# Nanobody substitutions against a fungal BolA-like protein

The nanobody covers a surface of a fungal BolA-like protein made of a helical face, a neighbouring strand and the loops that adjoin them. In the starting design, the body of the nanobody rests against the helical face, while its long CDR3 loop runs along the strand.

Target sequence: MLARLRPRSLRFYSTPSPPSGLSNNERALYQKLAKRFSPTALNVQDVSGGCGDFYAIVIASDEFKGLSKIKQHKLVNSALAEEIKSMHGLQLQTMLPGGK

Starting nanobody: QVQLVESGGGLVQPGGSLRLSCAASGFTFSKYYMNWVRQPPGKGLEWVSDINADGSEKTYADSVEGRFTIIRDNDKKMVYLQMTSLKTEDTAVYYCARGFDQDDDVFTIYYIAYEGQGTQVTVSS

All structures and binding effects described here are computed, not measured. Numbering is sequential along each chain, with no antibody scheme, and residues belong to the binder unless marked as the target's. Each variant is built on and compared with the incumbent, the best design so far.

## Thr59Tyr + Phe107Leu

What happens when position 59 gains an aromatic ring and position 107 loses one?

Result: The pair is predicted to impair binding, so the starting design stays. Thr59 nestles against target Ile70, Lys71 and Lys74, whereas Phe107 only grazes target Gln93. The variant cannot be placed reliably on the target. Tyrosine may crowd the helix, but the two effects are not separated.

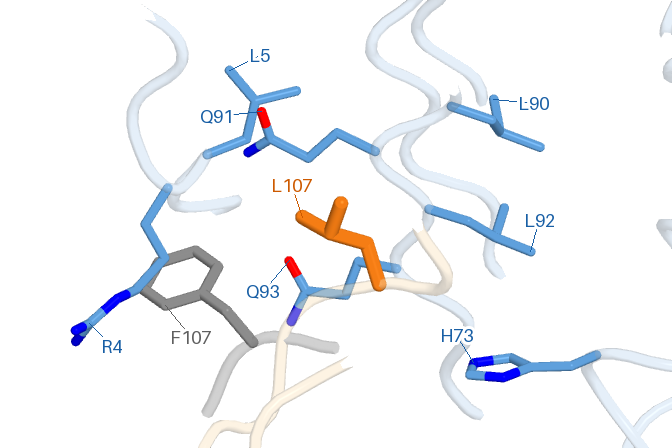
Phe107Leu near target Gln91 and Gln93, overlaid on the incumbent's pose, with the old side chain gray, the new one orange and target residues blue. Each close-up shows one of several predicted models, with close polar atoms joined by dashes; the discussion ignores those that don't recur across predictions.

## Tyr111Phe

How does removing this hydroxyl affect binding?

Result: Predicted binding is essentially unchanged, and Tyr111 is kept. Tyrosine touches target Leu2, Phe54 and Gly89 and forms a backbone hydrogen bond with target Leu90. In a shifted pose, phenylalanine lies against target Ile84, Gly89 and Leu90, while Val106 loses its hydrogen bond to target Gln93. Gains and losses may roughly cancel.

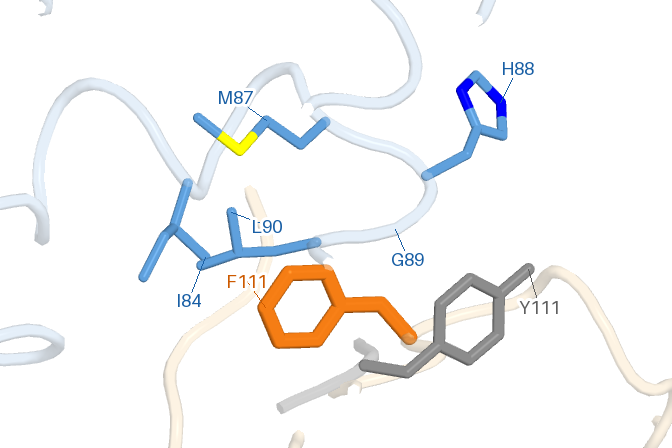
Tyr111Phe beside target Ile84, Gly89 and Leu90, with the old binder overlaid on the new pose.

## Thr59Lys

What does a long, positive side chain do at position 59?

Result: Lysine is predicted to impair binding and is dropped. No dependable pose emerges. Threonine sits against target Ile70, Lys71 and Lys74, so both extra length and repulsion between like charges are plausible causes.

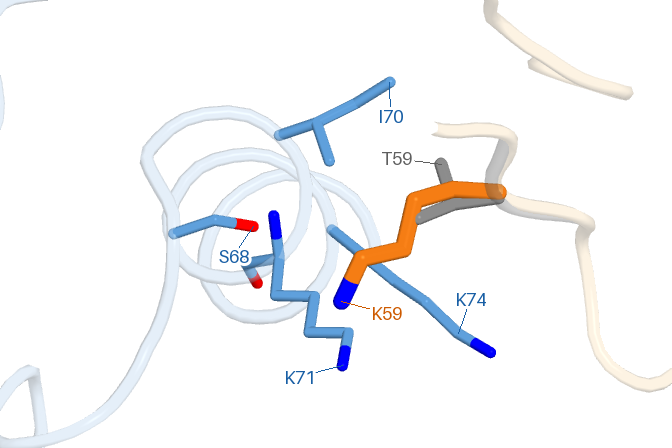
Thr59Lys overlaid on the incumbent's pose, near target Ile70, Lys71 and Lys74.

## Tyr33Met + Lys58Ile

How do two nonpolar replacements fare?

Result: They leave predicted binding about the same, and neither is retained. Met33 leans on target Ile70 as tyrosine does, and position 58 only brushes that residue in either form. A new backbone hydrogen bond between Leu45 and target Lys85 brings no evident advantage.

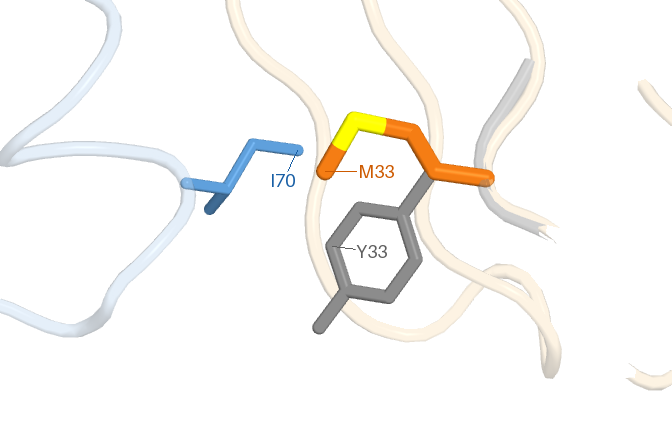
Tyr33Met next to target Ile70.

## Phe100Ala + Tyr110Asn

What follows when two CDR3 aromatics become smaller residues?

Result: Binding is predicted to improve, making this variant the incumbent. Ala100 gives up phenylalanine's contact with target His73. Tyr110 touches target Asn77 and Leu90 and bonds to the backbone of target Gln91, whereas Asn110 scarcely reaches target Leu90. Nearby, Tyr111 trades target Phe54 for target Ile84. These changes, mostly losses, do not explain the gain, and neither substitution can be credited alone.

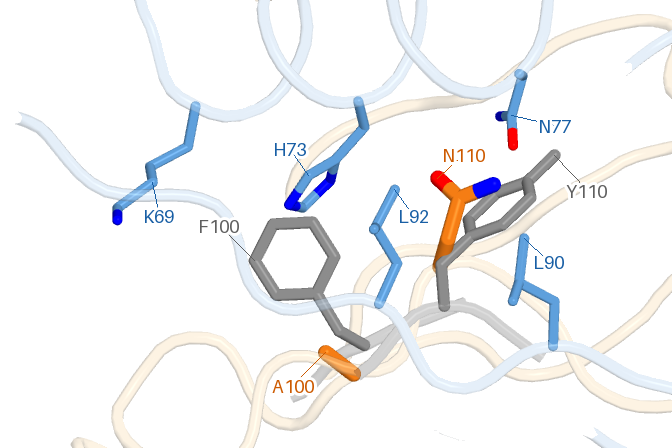
Phe100Ala and Tyr110Asn near target His73, Asn77 and Leu90.

## Tyr33Trp + Asp104Tyr

What comes of enlarging one ring and replacing an acid with another ring?

Result: This combination is predicted to impair binding severely and is set aside. In the incumbent, Tyr33 rests on target Ile70 and Asp104 forms a salt bridge with target Arg4. The variant has no trustworthy pose. Neutral tyrosine cannot preserve that bridge, and bulk at 33 may add to the cost.

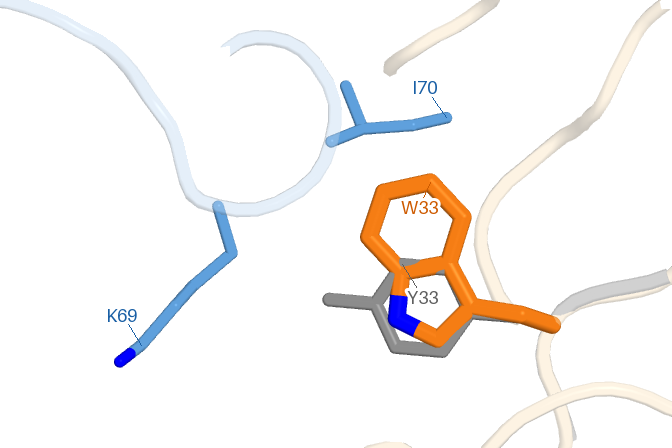
Tyr33Trp overlaid on the incumbent's pose, beside target Lys69 and Ile70.

## Glu57Arg

How does the interface respond to a charge reversal?

Result: Arginine is predicted to impair binding greatly, so Glu57 stays. Glutamate hydrogen-bonds to target Ser68 and lies against target Ile70. The variant cannot be positioned with confidence, but a positive charge probably sits poorly near target Lys69 and Lys71.

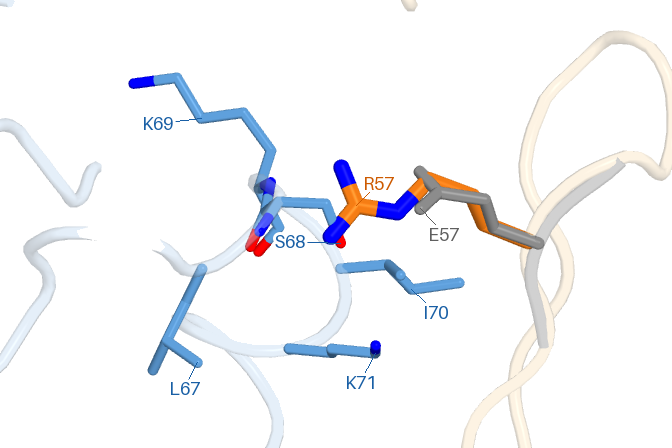
Glu57Arg overlaid on the incumbent's pose, near target Ser68, Lys69, Ile70 and Lys71.

## Thr59Trp

What does the largest side chain do at position 59?

Result: Predicted binding is sharply impaired, and the incumbent stands. Again, no reliable pose replaces threonine's fit against target Ile70, Lys71 and Lys74. Since neutral tryptophan and charged lysine both do worse, limited room is a likely shared cause.

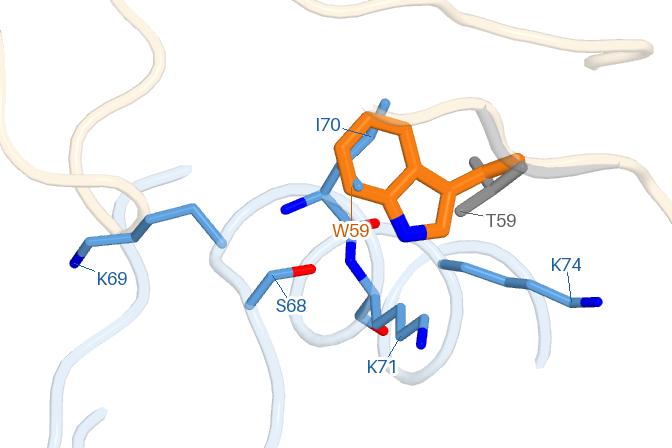
Thr59Trp overlaid on the incumbent's pose, against target Ile70, Lys71 and Lys74.

## Lys58Met + Tyr111Trp

What happens when a charge is removed and a CDR3 aromatic grows?

Result: Together they are predicted to improve binding, and both carry forward. Position 58 still only skims target Ile70. Tyr111 touches target Ile84 and Leu90, while Trp111 reaches target Phe54 and makes a backbone hydrogen bond with target Leu90. Closer pairing with the strand may help, though a contribution from Met58 cannot be excluded.

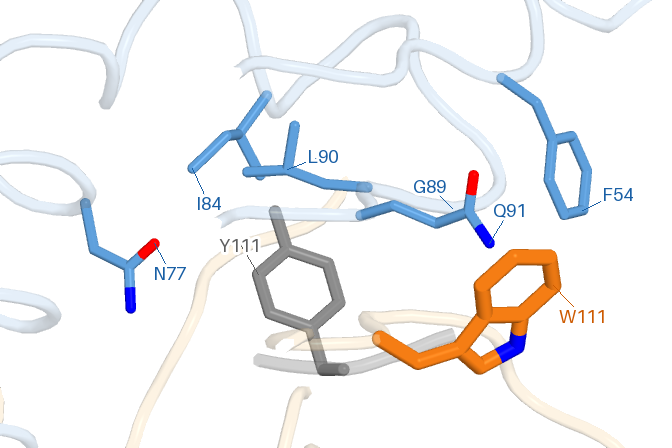
Tyr111Trp among target Phe54, Ile84 and Leu90.

## Tyr33Trp

How does tryptophan at 33 behave as a single substitution?

Result: It is predicted to impair binding, and Tyr33 remains. Tyrosine touches target Ile70, and tryptophan additionally reaches target Lys69 and His73. The broader contact does not account for the loss, although the larger ring may fit awkwardly against the helix.

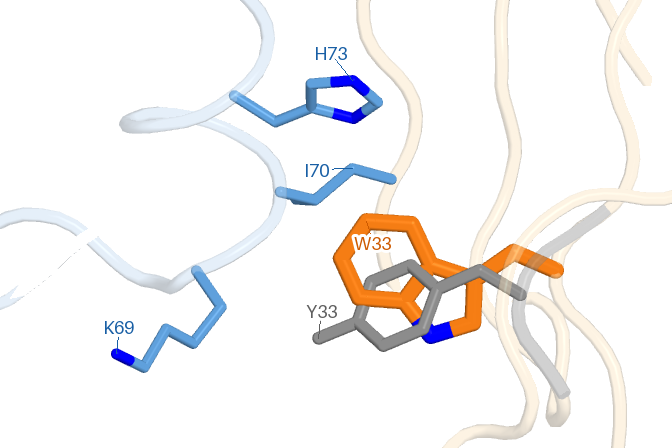
Tyr33Trp beside target Lys69, Ile70 and His73.

## Ile112Lys

What follows from exchanging a branched hydrophobic residue for lysine?

Result: Lysine is predicted to improve binding greatly and joins the incumbent. Ile112 touches target Leu90 and pairs with the backbone of target Gly89 and Leu90. Lys112 instead lies against target Phe54, whose ring could suit its long hydrocarbon stem. Backbone hydrogen bonds now link Asn110 to target Leu90 and Ala113 to target His88, and Trp111 gains a hydrogen bond to target Asn77. The benefit may therefore come from how the whole segment settles.

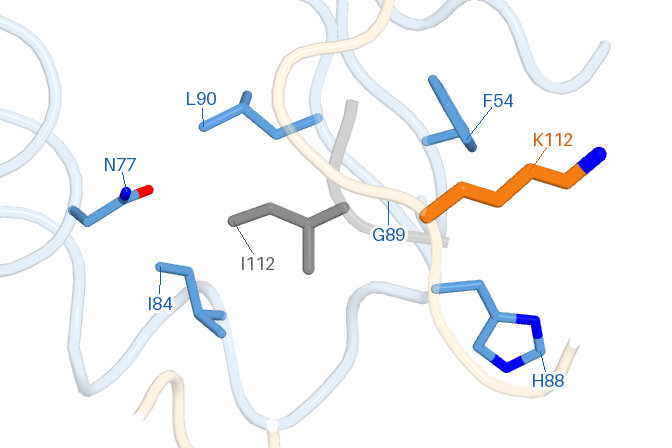
Ile112Lys near target Phe54, Gly89 and Leu90.

## Glu57Asp + Phe107Ile

How do a shorter acid and a smaller hydrophobic residue fare?

Result: A large impairment of binding is predicted, and neither is kept. Asp57 retains glutamate's contacts with target Ser68 and Ile70 and adds a salt bridge to target Lys71. Ile107 loses phenylalanine's faint contacts with target Arg4, Pro7 and Gln91. The pose moves, breaking the hydrogen bonds from Asn110 to target Leu90 and from Trp111 to target Asn77. Those losses may outweigh the new bridge.

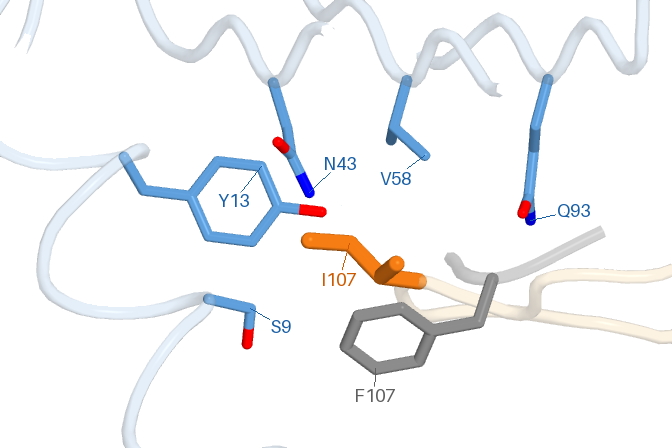
Phe107Ile with target Ser9, Tyr13 and Gln93, the old binder overlaid on the new pose.

## Met58Asp + Ile109Leu

What do an added acid and a relocated side-chain branch do?

Result: They are predicted to impair binding, leaving the incumbent in place. Position 58 remains marginal to the interface. Ile109 rests on target Phe54, whereas Leu109 bonds to the backbone of target Leu90 in an altered pose. Asn110 loses its own bond to that residue, and Trp111 its bond to target Asn77, suggesting a less favorable alignment of the loop.

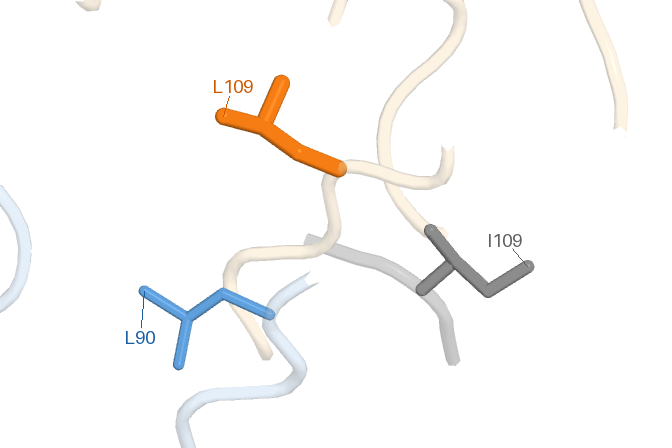
Ile109Leu beside target Leu90, with the old binder overlaid on the new pose.

## Asp50Ser + Asp105Ser

What happens when two aspartates become serines?

Result: Predicted binding is impaired, so both aspartates stay. Ser50 keeps the contact with target Ile70, and Ser105 loses a glancing one with target Gln93. Farther along, Trp111 loses its hydrogen bonds to target Asn77 and Leu90, and Lys112 moves from target Phe54 to target His88. Reduced attraction to this lysine-rich surface may also contribute.

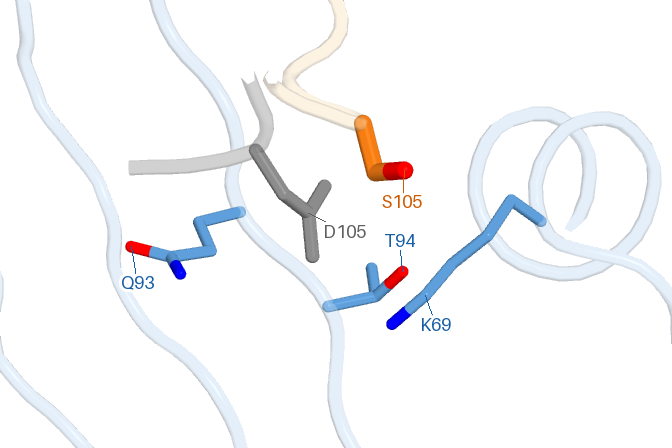
Asp105Ser with target Lys69, Gln93 and Thr94.

## Arg98Trp + Thr108Lys

How does removing a positive charge at 98 and adding one at 108 play out?

Result: The variant is predicted to impair binding strongly and is discarded. Neither residue at 98 holds a lasting target contact. Thr108 grazes target Gln91 and Leu92, while Lys108 sits more firmly on the former. The binder repositions, and Asn110 and Trp111 again lose their respective bonds to target Leu90 and Asn77. Either substitution could be reshaping CDR3.

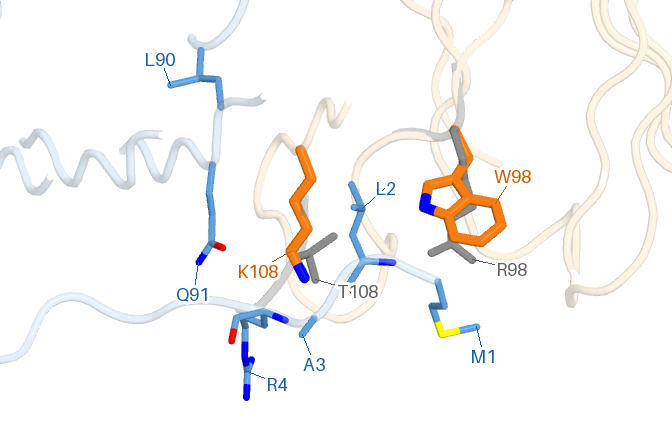
Arg98Trp and Thr108Lys with target Arg4, Leu90 and Gln91, the old binder overlaid on the new pose.

## Thr59Gln + Ile109Tyr

What comes of an amide at 59 and an aromatic at 109?

Result: These substitutions are predicted to impair binding heavily, and the incumbent holds. Gln59 keeps threonine's partners on the helix. Tyr109 leaves target Phe54 for target His73, Leu90 and Leu92. As the pose shifts, Asn110 loses its hold on target Leu90 and Leu92, and Trp47 parts from target Asn77. Tyrosine may displace Asn110, though the longer residue at 59 could also matter.

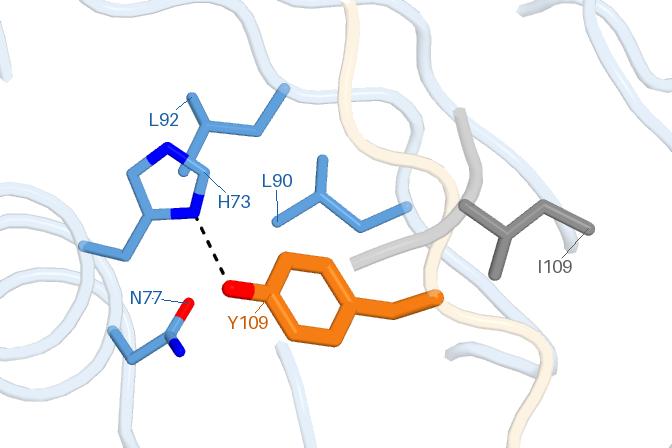
Ile109Tyr near target His73, Leu90 and Leu92, with the old binder overlaid on the new pose.

## Lys58Met + Phe100Ala + Tyr110Asn + Tyr111Trp + Ile112Lys

The best design overall carries these five substitutions, which together are predicted to improve binding greatly over the start. Its interface is modelled with confidence.

Final nanobody: QVQLVESGGGLVQPGGSLRLSCAASGFTFSKYYMNWVRQPPGKGLEWVSDINADGSEMTYADSVEGRFTIIRDNDKKMVYLQMTSLKTEDTAVYYCARGADQDDDVFTINWKAYEGQGTQVTVSS

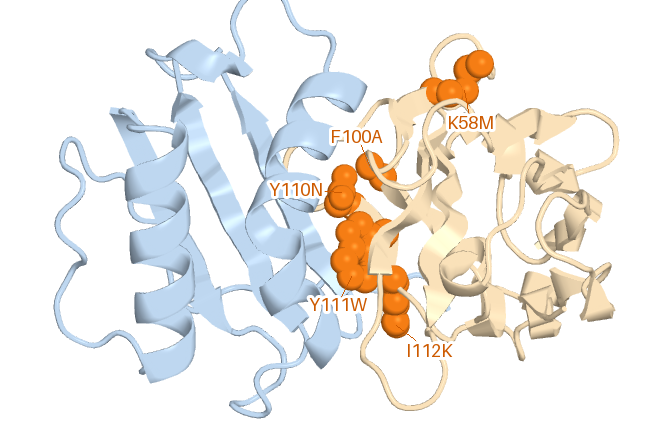
The whole final complex, with the target pale blue, the binder pale orange and side chains that differ from the start as orange spheres.

## What this target wants from a binder

On the helical face, the predictions favor a compact fit bordered by acids. Tyr33, Asp50, Glu57 and Thr59 gather around target Ile70, with Glu57 also bonding to target Ser68. Trp47 lies against target Lys74, which forms salt bridges with Asp62 and Glu65. Away from the helix, Asp104 pairs with target Arg4.

Along the strand, they favor a closely aligned CDR3. Ile109 and the long side chain of Lys112 meet target Phe54. A small amide at 110, introduced together with Ala100, hydrogen-bonds to target His73 and Asn77. A large aromatic, Trp111, covers target Ile84, His88, Gly89 and Leu90 and bonds to target Asn77. Backbone hydrogen bonds tie positions 110 and 111 to target Leu90, and 113 to target His88.

The predictions argue against larger residues at 59, tryptophan at 33 and arginine at 57. Removing acids also looks unfavorable, although that evidence comes mostly from paired substitutions. Extra contacts alone are a poor guide: variants that gain them while losing the hydrogen bonds of Asn110 or Trp111 are predicted to bind less well.